The surface this antibody covered on the target, a plasmid stabilization system protein, ran from a strand near the N-terminus across the helices that follow it, mixing hydrophobic side chains with lysines and glutamates. Every structure I describe, and every gain, loss or tie, was a computational estimate rather than a measurement.

Here is the target: MSRTILLEKHALKFLEKLDKDTACRIVEKLERLENDSIPPDARKLISLKQSSYRIRVGDYRILYRIEKDSIVVFSINKRSVVYKR

And here is the starting Fv: VH: QVQLKESGPGLVAPSQSLSITCTVSGLSDSFNLVNWVRQPPGKGLEWLGMILGKITIRYNSTLKSRLSISKDNSKSQIFLKMNSLQTIDDARYYCVRDEINKSAFEYWGQGTLVTVSA VL: QAVVTQESALTTSPGETVTLTCRSSTGAVDDDIDVNWVQEKPDHLFTGLIGAKNKPIPGVPARFSGSLIGDKAALTITGAQTEDEAIYFCALGAFPNWVFGGGTKLTVL

Co-folded model of the target and the binder:
């Protein structure tokens, strides 16, 4: 099942601040979600209403939700900034 | 040096679909942030959407139901597809390359003219 | 929907300093809004000048600078040259869209 991957403002702005190599690694991880929206390393975020998940790339946390036609990445943060639950 | 070239059909019949290819050269293996922009005759610029790698980040909110932006795995070509063309879609279509960390409309192709007529 | 407004035309002379402005209908242009500046020359030759955070694009002459002036974005050409005669567009990031202004035709006499 394939879904379009979209970035919300915060996620895009964070990605724009990163060096190119780090941004590329994050983008490559996100591309895999297109065909596997809940990969083995995903953790469900129980406190959120929509089906939302967290994945990692190095020290970075990526938060996304699954919608009918898309996967919406709404947050990208470095470990020390991501709220732990 | 970065070069972009748009290749499109020129003439499209009303209600048909448009497909334009953007070929990016001068960057061997980088992920490109590419925007699509159009300019109707005698008018200003209209942003259509953007793609980073194979991820379509955003579409123009008024056009998104008719648009598809994609990239093939060979990494040299980015596609713009638009359905249900009408004469209001007459324009020169551009692909515009940037790097993700610059957030700029840096390098522009020459554009390809699309005319919607019978 | 945001409307982005620029001066329709400005005239300057070689060696003079000229400032083009870019205003949003939805509010002040502040440092949280991405601003881009783009130059168009005949025939449909577009080049980027200024990117986000008023960062000049590599290779752009130093006389071009971006700034915020009051509630507007501004492009300043310090010591205008005859080759600067062109149409100048700003683009504002009004998420989820980029919105271009109508363009300013700069004449250098």
């Amino acid at each position: 099942m394939s879904r379009t991957i979209l970035l919300e403002k915060h996620a895009l702005k964070f990605l724009e601040k990163l060096d190119k190599d780090t941004a590329c690694r994050i983008v490559e991880k996100l591309e895999r979600l297109e065909n596997d929206s809940i990969p083995p390393d995903a953790r469900k975020l129980i406190s959120l209403k929509q089906s939302s998940y967290r994945i990692r790339v190095g020290d970075y946390r990526i938060l996304y939700r699954i919608e009918k036609d898309s996967i919406v990445v709404f947050s990208i943060n470095k470990r020390s900034v991501v709220y732990k639950r | 040096q970065v070069q972009l070239k748009e290749s499109g059909p020129g003439l499209v019949a009303p209600s048909q679909s448009l497909s334009i290819t953007c070929t990016v050269s001068g960057l061997s293996d980088s992920f490109n942030l590419v925007n699509w922009v159009r300019q109707p005759p005698g008018k200003g610029l209209e942003w259509l959407g953007m793609i980073l790698g194979k991820i379509t980040i955003r579409y123009n909110s008024t056009l998104k139901s008719r648009l598809s932006i994609s990239k093939d795995n060979s990494k040299s070509q980015i596609f713009l597809k638009m359905n249900s063309l009408q004469t209001i879609d007459d324009a020169r279509y551009y692909c515009v390359r940037d790097e993700i960390n610059k957030s700029a409309f840096e390098y522009w192709g020459q554009g390809t003219l699309v005319t919607v007529s019978a | 929907q945001a409307v982005v407004t620029q001066e329709s035309a400005l005239t300057t002379s070689p060696g003079e300093t000229v400032t083009l402005t870019c205003r949003s209908s939805t509010g002040a242009v502040d440092d949280d809004i991405d601003v881009n500046w783009v130059q168009e020359k005949p025939d449909h030759l577009f080049t980027g000048l200024i990117g986000a955070k008023n960062k000049p694009i590599p290779g752009v002459p130093a006389r071009f600078s971006g700034s915020l002036i009051g509630d507007k974005a501004a492009l300043t050409i310090t010591g205008a040259q005859t080759e600067d005669e062109a149409i100048y567009f700003c683009a504002l990031g009004a998420f989820p869209n980029w919105v271009f202004g109508g363009g300013t035709k700069l004449t250098v006499l």

I'll mark antibody residues HC or LC, for heavy or light chain, numbered sequentially along each. Residues without a prefix belong to the target. Each design was built on, and compared with, the current lead, initially this Fv.

We began with HC I100K/LC F95W. The isoleucine lay against L15 and A23, the phenylalanine against E8 and K9. What the pair did to predicted binding was weaken it. No reliable pose emerged; a charge in a hydrophobic spot or a larger ring could have been responsible.

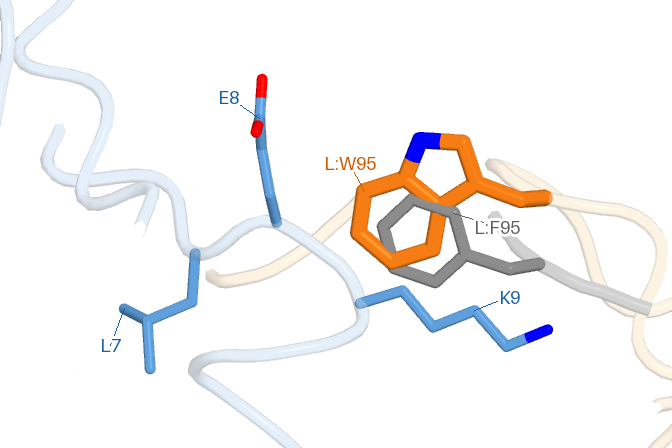
LC F95W near L7, E8 and K9, with the old side chain gray, the new one orange and target residues blue. Here and below, any dashes link polar atoms that lie close in one sampled model; the discussion ignores those that don't recur across predictions.

Next came HC R58H/LC D32G. The arginine rested on L12, while the aspartate had no lasting contact. Computed for this design: essentially unaltered binding. The histidine hydrogen-bonded to the backbone of L7, perhaps an even trade, and the glycine stayed clear of the target.

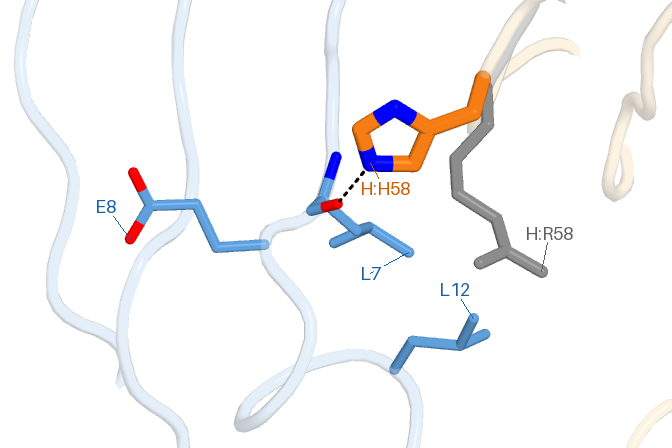
HC R58H with L7, E8 and L12.

HC R58S/S103K replaced that same arginine and a serine hydrogen-bonded to E16. The modelled interface afterward was plausibly as stable as before. HC S58 lost touch, and HC K103 formed a salt bridge with E16 but sat near K13, so attraction and repulsion may have cancelled. Contacts at HC F31 and HC I55 also shifted. The lead stayed.

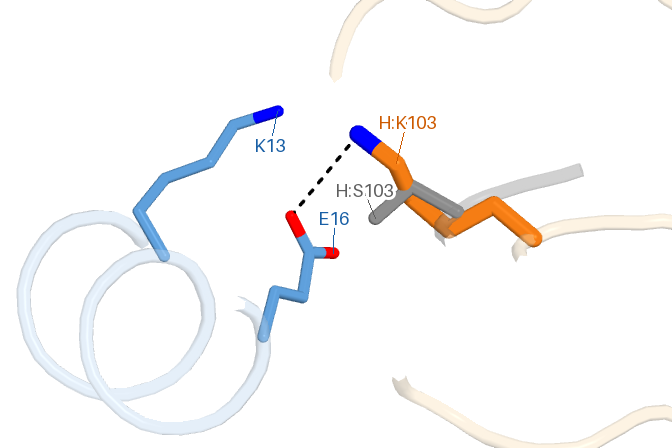
HC S103K with K13 and E16.

In HC N101D/LC F95L, the asparagine had skimmed E16, L18, D19 and K20, and the ring had met E8 and K9. This was a large predicted loss for binding. The complex could not be placed with confidence. An aspartate near two target acids may have been repelled, though the leucine could also have mattered.

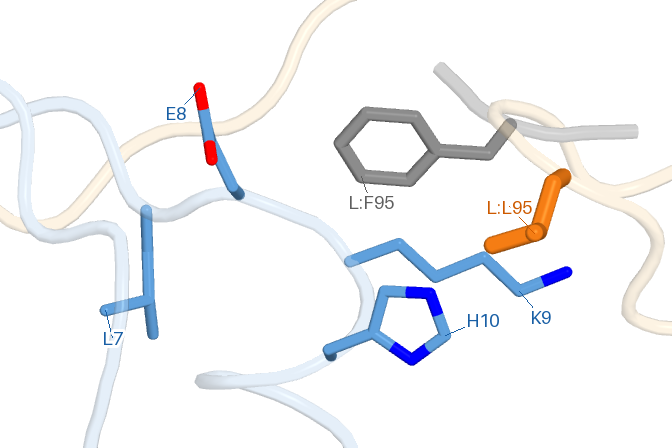
LC F95L beside L7, E8, K9 and H10.

HC F31Y/I100N changed a ring lying over C24, V27 and E28, and the isoleucine by L15 and A23. My read on the prediction: probably a loss in affinity. The pose was uncertain, but both substitutions brought polar groups to largely hydrophobic contacts.

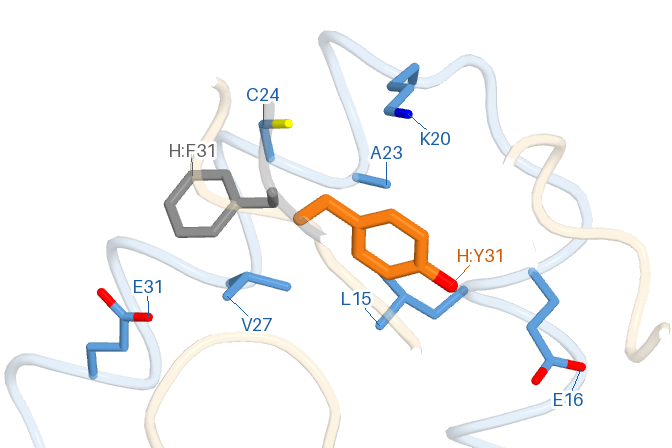
HC F31Y with target residues including A23, C24 and V27.

HC T56I/N101L took two polar residues at the margin, the threonine grazing T4, I5 and L6, the asparagine grazing the stretch from E16 to K20. What this did to computed binding was strengthen it. HC I56 settled against I5, L7 and V27, and HC L101 against L15 and E16. HC F31 traded E28 for A23, and HC I100 let go of L15. Burying more hydrophobic surface probably helped, and this became the current lead.

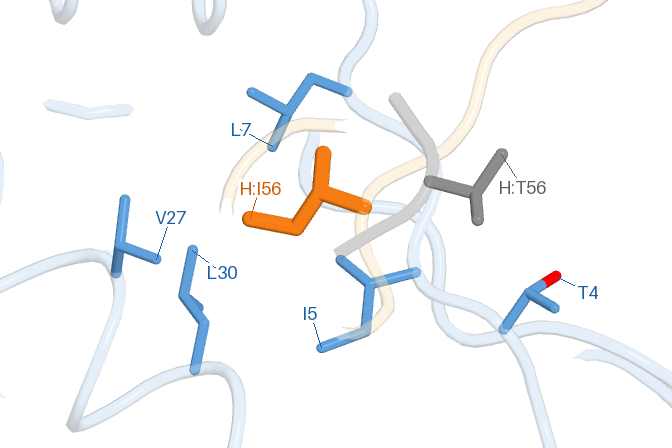
HC T56I among T4, I5, L7, V27 and L30.

Then came LC D34K/F95I. The aspartate had a salt bridge to K13, though it also sat near E16, and the ring now touched E8, K9 and L12. Computed for the pair: much weaker binding. No trustworthy pose remained. Turning a salt bridge into two facing lysines was a likely cost, which I couldn't separate from the isoleucine.

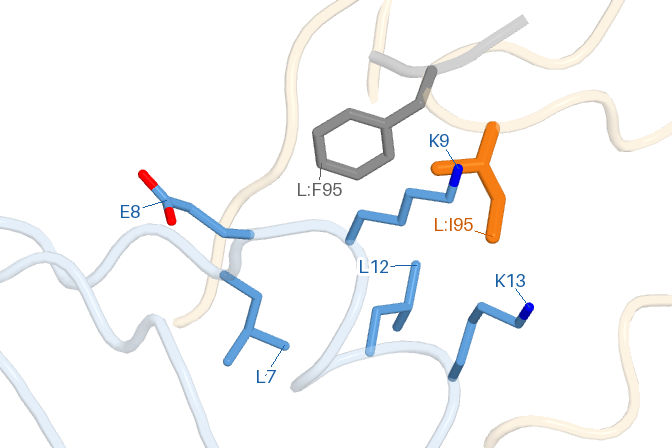
LC F95I near E8, K9, L12 and K13.

HC L52F/I57R altered a leucine resting on V27 and an isoleucine whose backbone hydrogen-bonded to that of I5. The predicted interface was plausibly far less stable. Without a dependable pose, I could only suspect that the larger side chains disturbed the fit of CDR-H2 along the target's strand.

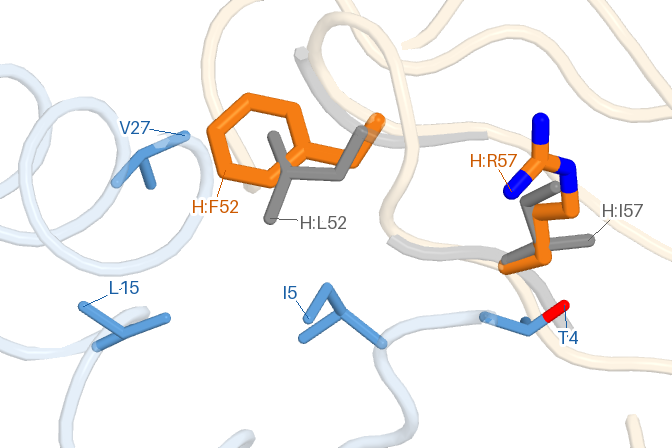
HC L52F/I57R with T4, I5, L15 and V27.

HC F31Y/I55V involved the ring, now over K20, A23, C24 and V27, and an isoleucine touching I5, E31 and E34, with a backbone bond to I5. The pair was binding-neutral in the model, and wasn't kept. Valine preserved all those contacts, and tyrosine covered C24, V27 and E28. That tolerance cast suspicion on HC I100N in the earlier pairing, although the lead had since changed.

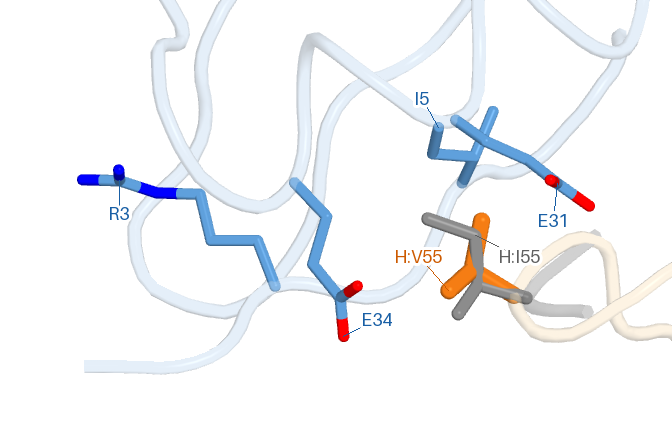
HC I55V with R3, I5, E31 and E34.

In HC R58M/LC F95G, the arginine by now only brushed L12, while the ring lay against E8, K9 and L12. My read on the calculation: probably a large gain in affinity. Methionine reached L7, K9 and L12, and the glycine's backbone hydrogen-bonded to K9. HC I56 added L30 and E31, and HC I57 added L6, although HC I55 lost its backbone bond to I5. Removing the ring may have let the antibody reseat while methionine supplied hydrophobic contact. Both went forward in the new lead.

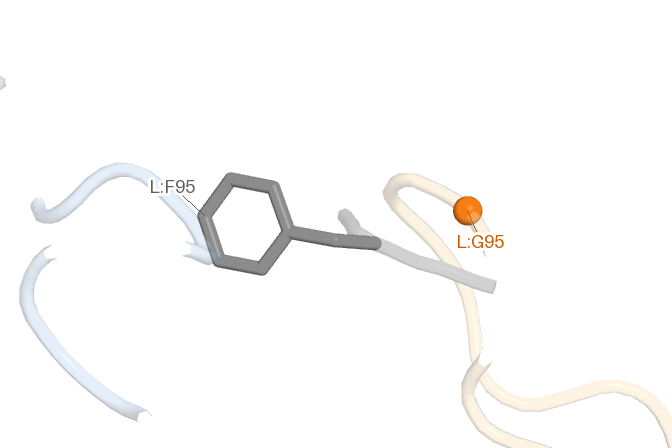
LC F95G, with the old binder laid onto the new pose and no target residue close enough to draw.

HC L52F/G53I changed the leucine on V27 and a glycine just within reach of E31. What that did to predicted binding was weaken it sharply. The model found no convincing arrangement. Both designs carrying HC L52F had now fared badly, suggesting limited room, though neither tested it alone.

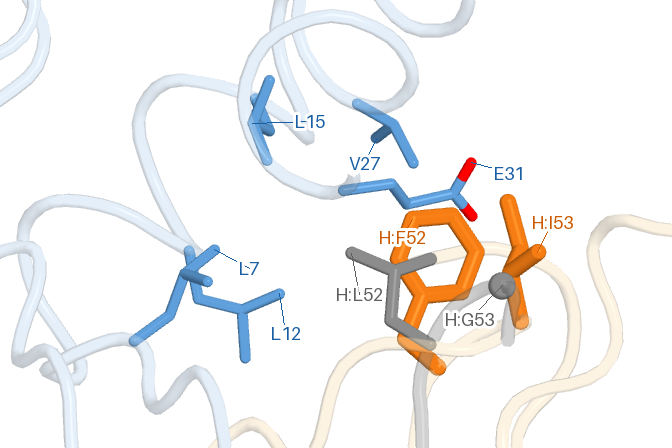
HC L52F/G53I with target residues including L15, V27 and E31.

For HC I56W/I57F, the first isoleucine nestled among I5, L7, V27, L30 and E31. The second touched L6 and paired its backbone with I5 and L7, as neighboring beta strands do. Computed here: far weaker binding. The pose became unreliable, perhaps because two aromatic rings overfilled a site that suited isoleucines.

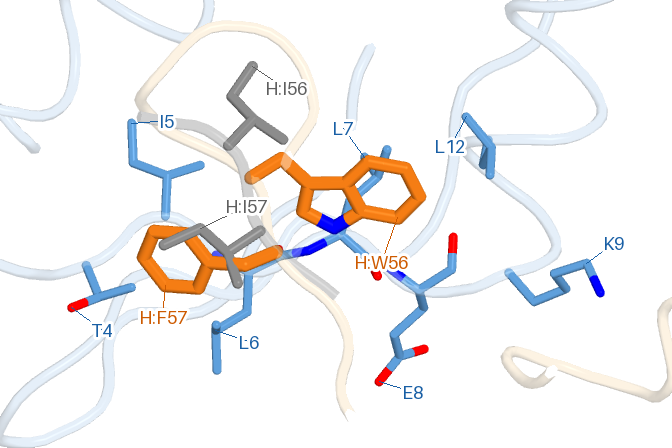
HC I56W/I57F laid onto the earlier design's pose, along T4 to K9 and L12.

LC A94T/N97M changed two residues with no persistent target contact. The computed interface was plausibly much less stable. Threonine grazed K9 and methionine found no partner, while HC I56 lost E31 and LC D32 lost a backbone hydrogen bond to K13. Those contacts hardly explained so large a drop; CDR-L3 may have changed shape.

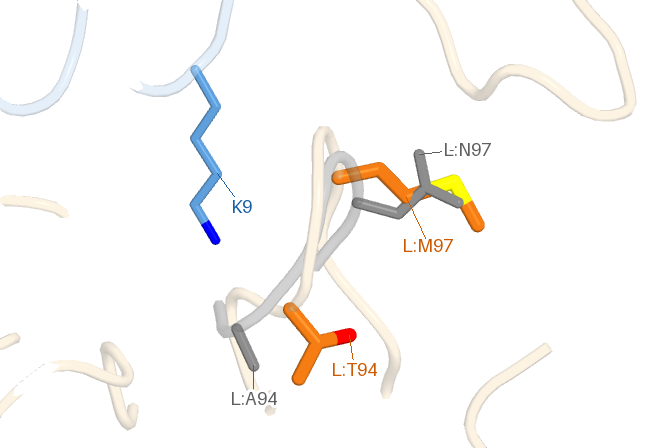
LC A94T beside K9.

HC S103N/LC G95A replaced two hydrogen-bonding residues, the serine to E16 and the glycine, through its backbone, to K9. This was a heavy loss for modelled binding. Asparagine made no stable contact, and alanine leaned on K9 without the bond. Even a methyl group may have been too much here, though the serine's loss confounded that reading.

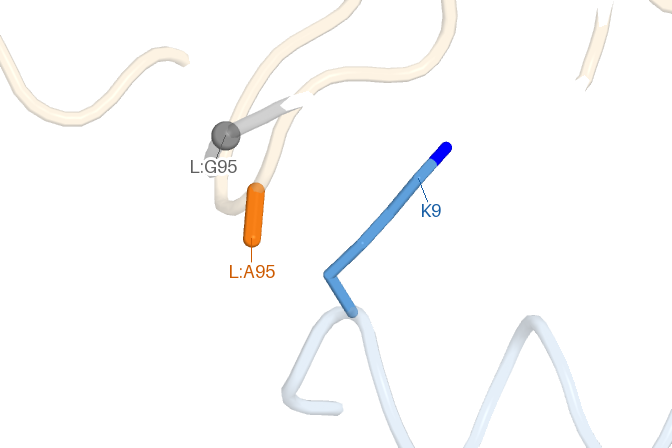
LC G95A beside K9.

HC F31V/M50I took the ring spanning K20, A23, C24 and V27, and a methionine lightly touching L7 and L12. My read on this model: probably a steep loss in affinity. Valine missed V27 and isoleucine fell out of contact. HC I100 picked up L15 and HC L101 picked up K20, but that apparently couldn't offset the shorter reach of both replacements.

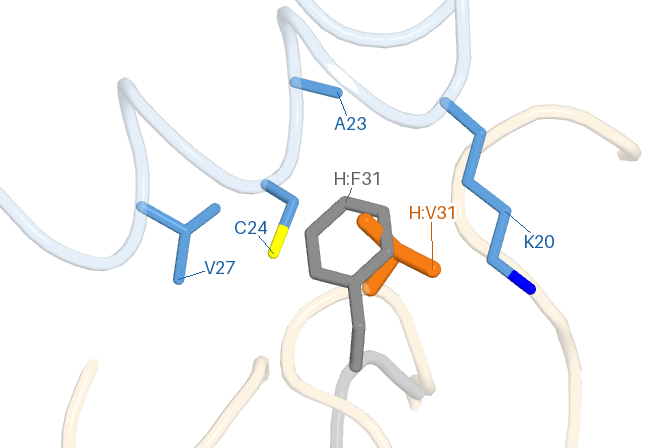
HC F31V with K20, A23, C24 and V27.

HC F31I/I57E changed that ring again, with the strand-pairing isoleucine beside L6. What these did to expected binding was weaken it greatly. HC I31 held only A23 and C24, while HC E57 kept both backbone bonds but lost L6. Backbone pairing evidently needed support from hydrophobic coverage at one or both positions.

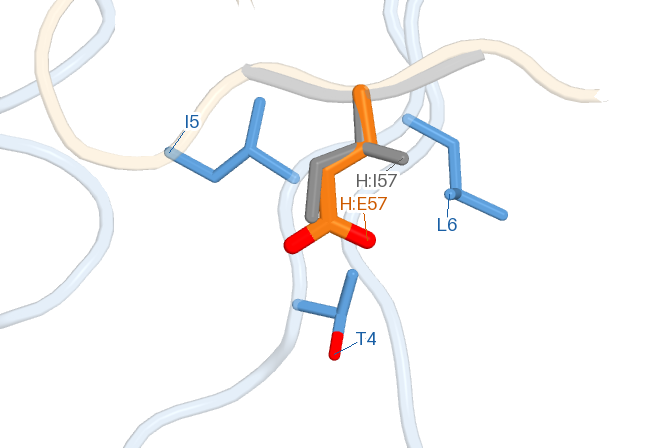
HC I57E with T4, I5 and L6.

HC G53D/LC G95R replaced two glycines, one at the edge of E31, the other bonded to K9. Computed for this combination: much weaker binding. There was no credible pose, but each substitution put bulk and a like charge beside its target neighbor.

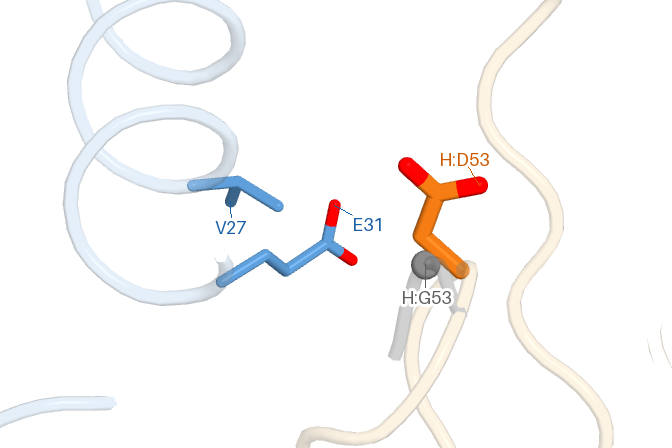
HC G53D near V27 and E31.

In HC K54R/LC G93D, the lysine lay against E31 and bonded to it through its backbone, and the glycine's backbone bonded to K9. The predicted interface was plausibly more stable. Arginine kept the bond to E31 and added a salt bridge with E34. Aspartate only brushed K9 and K13, and HC S103 lost its bond to E16. Better charge matching on either chain may have outweighed the lost bonds, and this design took the lead.

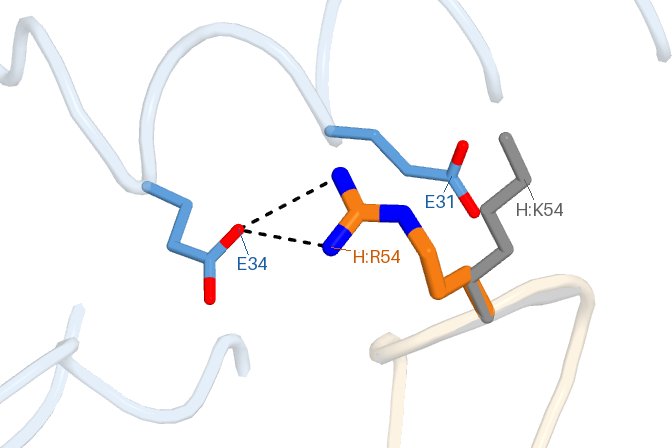
HC K54R with E31 and E34.

That was the best design overall, carrying HC K54R/T56I/R58M/N101L and LC G93D/F95G, with a confident modelled interface and far better predicted binding than the start.

Its sequence was: VH: QVQLKESGPGLVAPSQSLSITCTVSGLSDSFNLVNWVRQPPGKGLEWLGMILGRIIIMYNSTLKSRLSISKDNSKSQIFLKMNSLQTIDDARYYCVRDEILKSAFEYWGQGTLVTVSA VL: QAVVTQESALTTSPGETVTLTCRSSTGAVDDDIDVNWVQEKPDHLFTGLIGAKNKPIPGVPARFSGSLIGDKAALTITGAQTEDEAIYFCALDAGPNWVFGGGTKLTVL

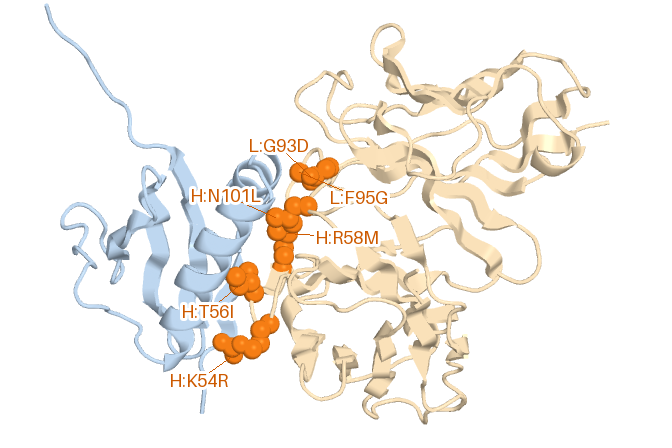
The final complex, target pale blue and binder pale orange, with side chains that differ from the start as orange spheres.

So what did this target want? Remembering that substitutions always came in pairs, the predictions favored a hydrophobic CDR-H2 laid along its strand. That meant isoleucine at HC 56 among I5, L7, V27 and L30, isoleucine at HC 57 touching L6 with its backbone paired to I5 and L7, and methionine at HC 58 against K9 and L12. Isoleucine or valine served at HC 55. On the helices, they favored an aromatic ring at HC 31 over C24 and V27, and leucine at HC 52 and HC 101. Around the rim, they favored arginine at HC 54 for E34, aspartate at LC 93, which had brushed the target's lysines, and glycine at LC 95.

They disfavored designs with added bulk at HC 52, 53, 56 or 57, a smaller aliphatic residue at HC 31, a polar one at HC 100, or a side chain restored at LC 95. Like charges facing K9, K13 or E31 also went with predicted losses, and even LC A94 and LC N97, which made no lasting contact, seemed best left alone.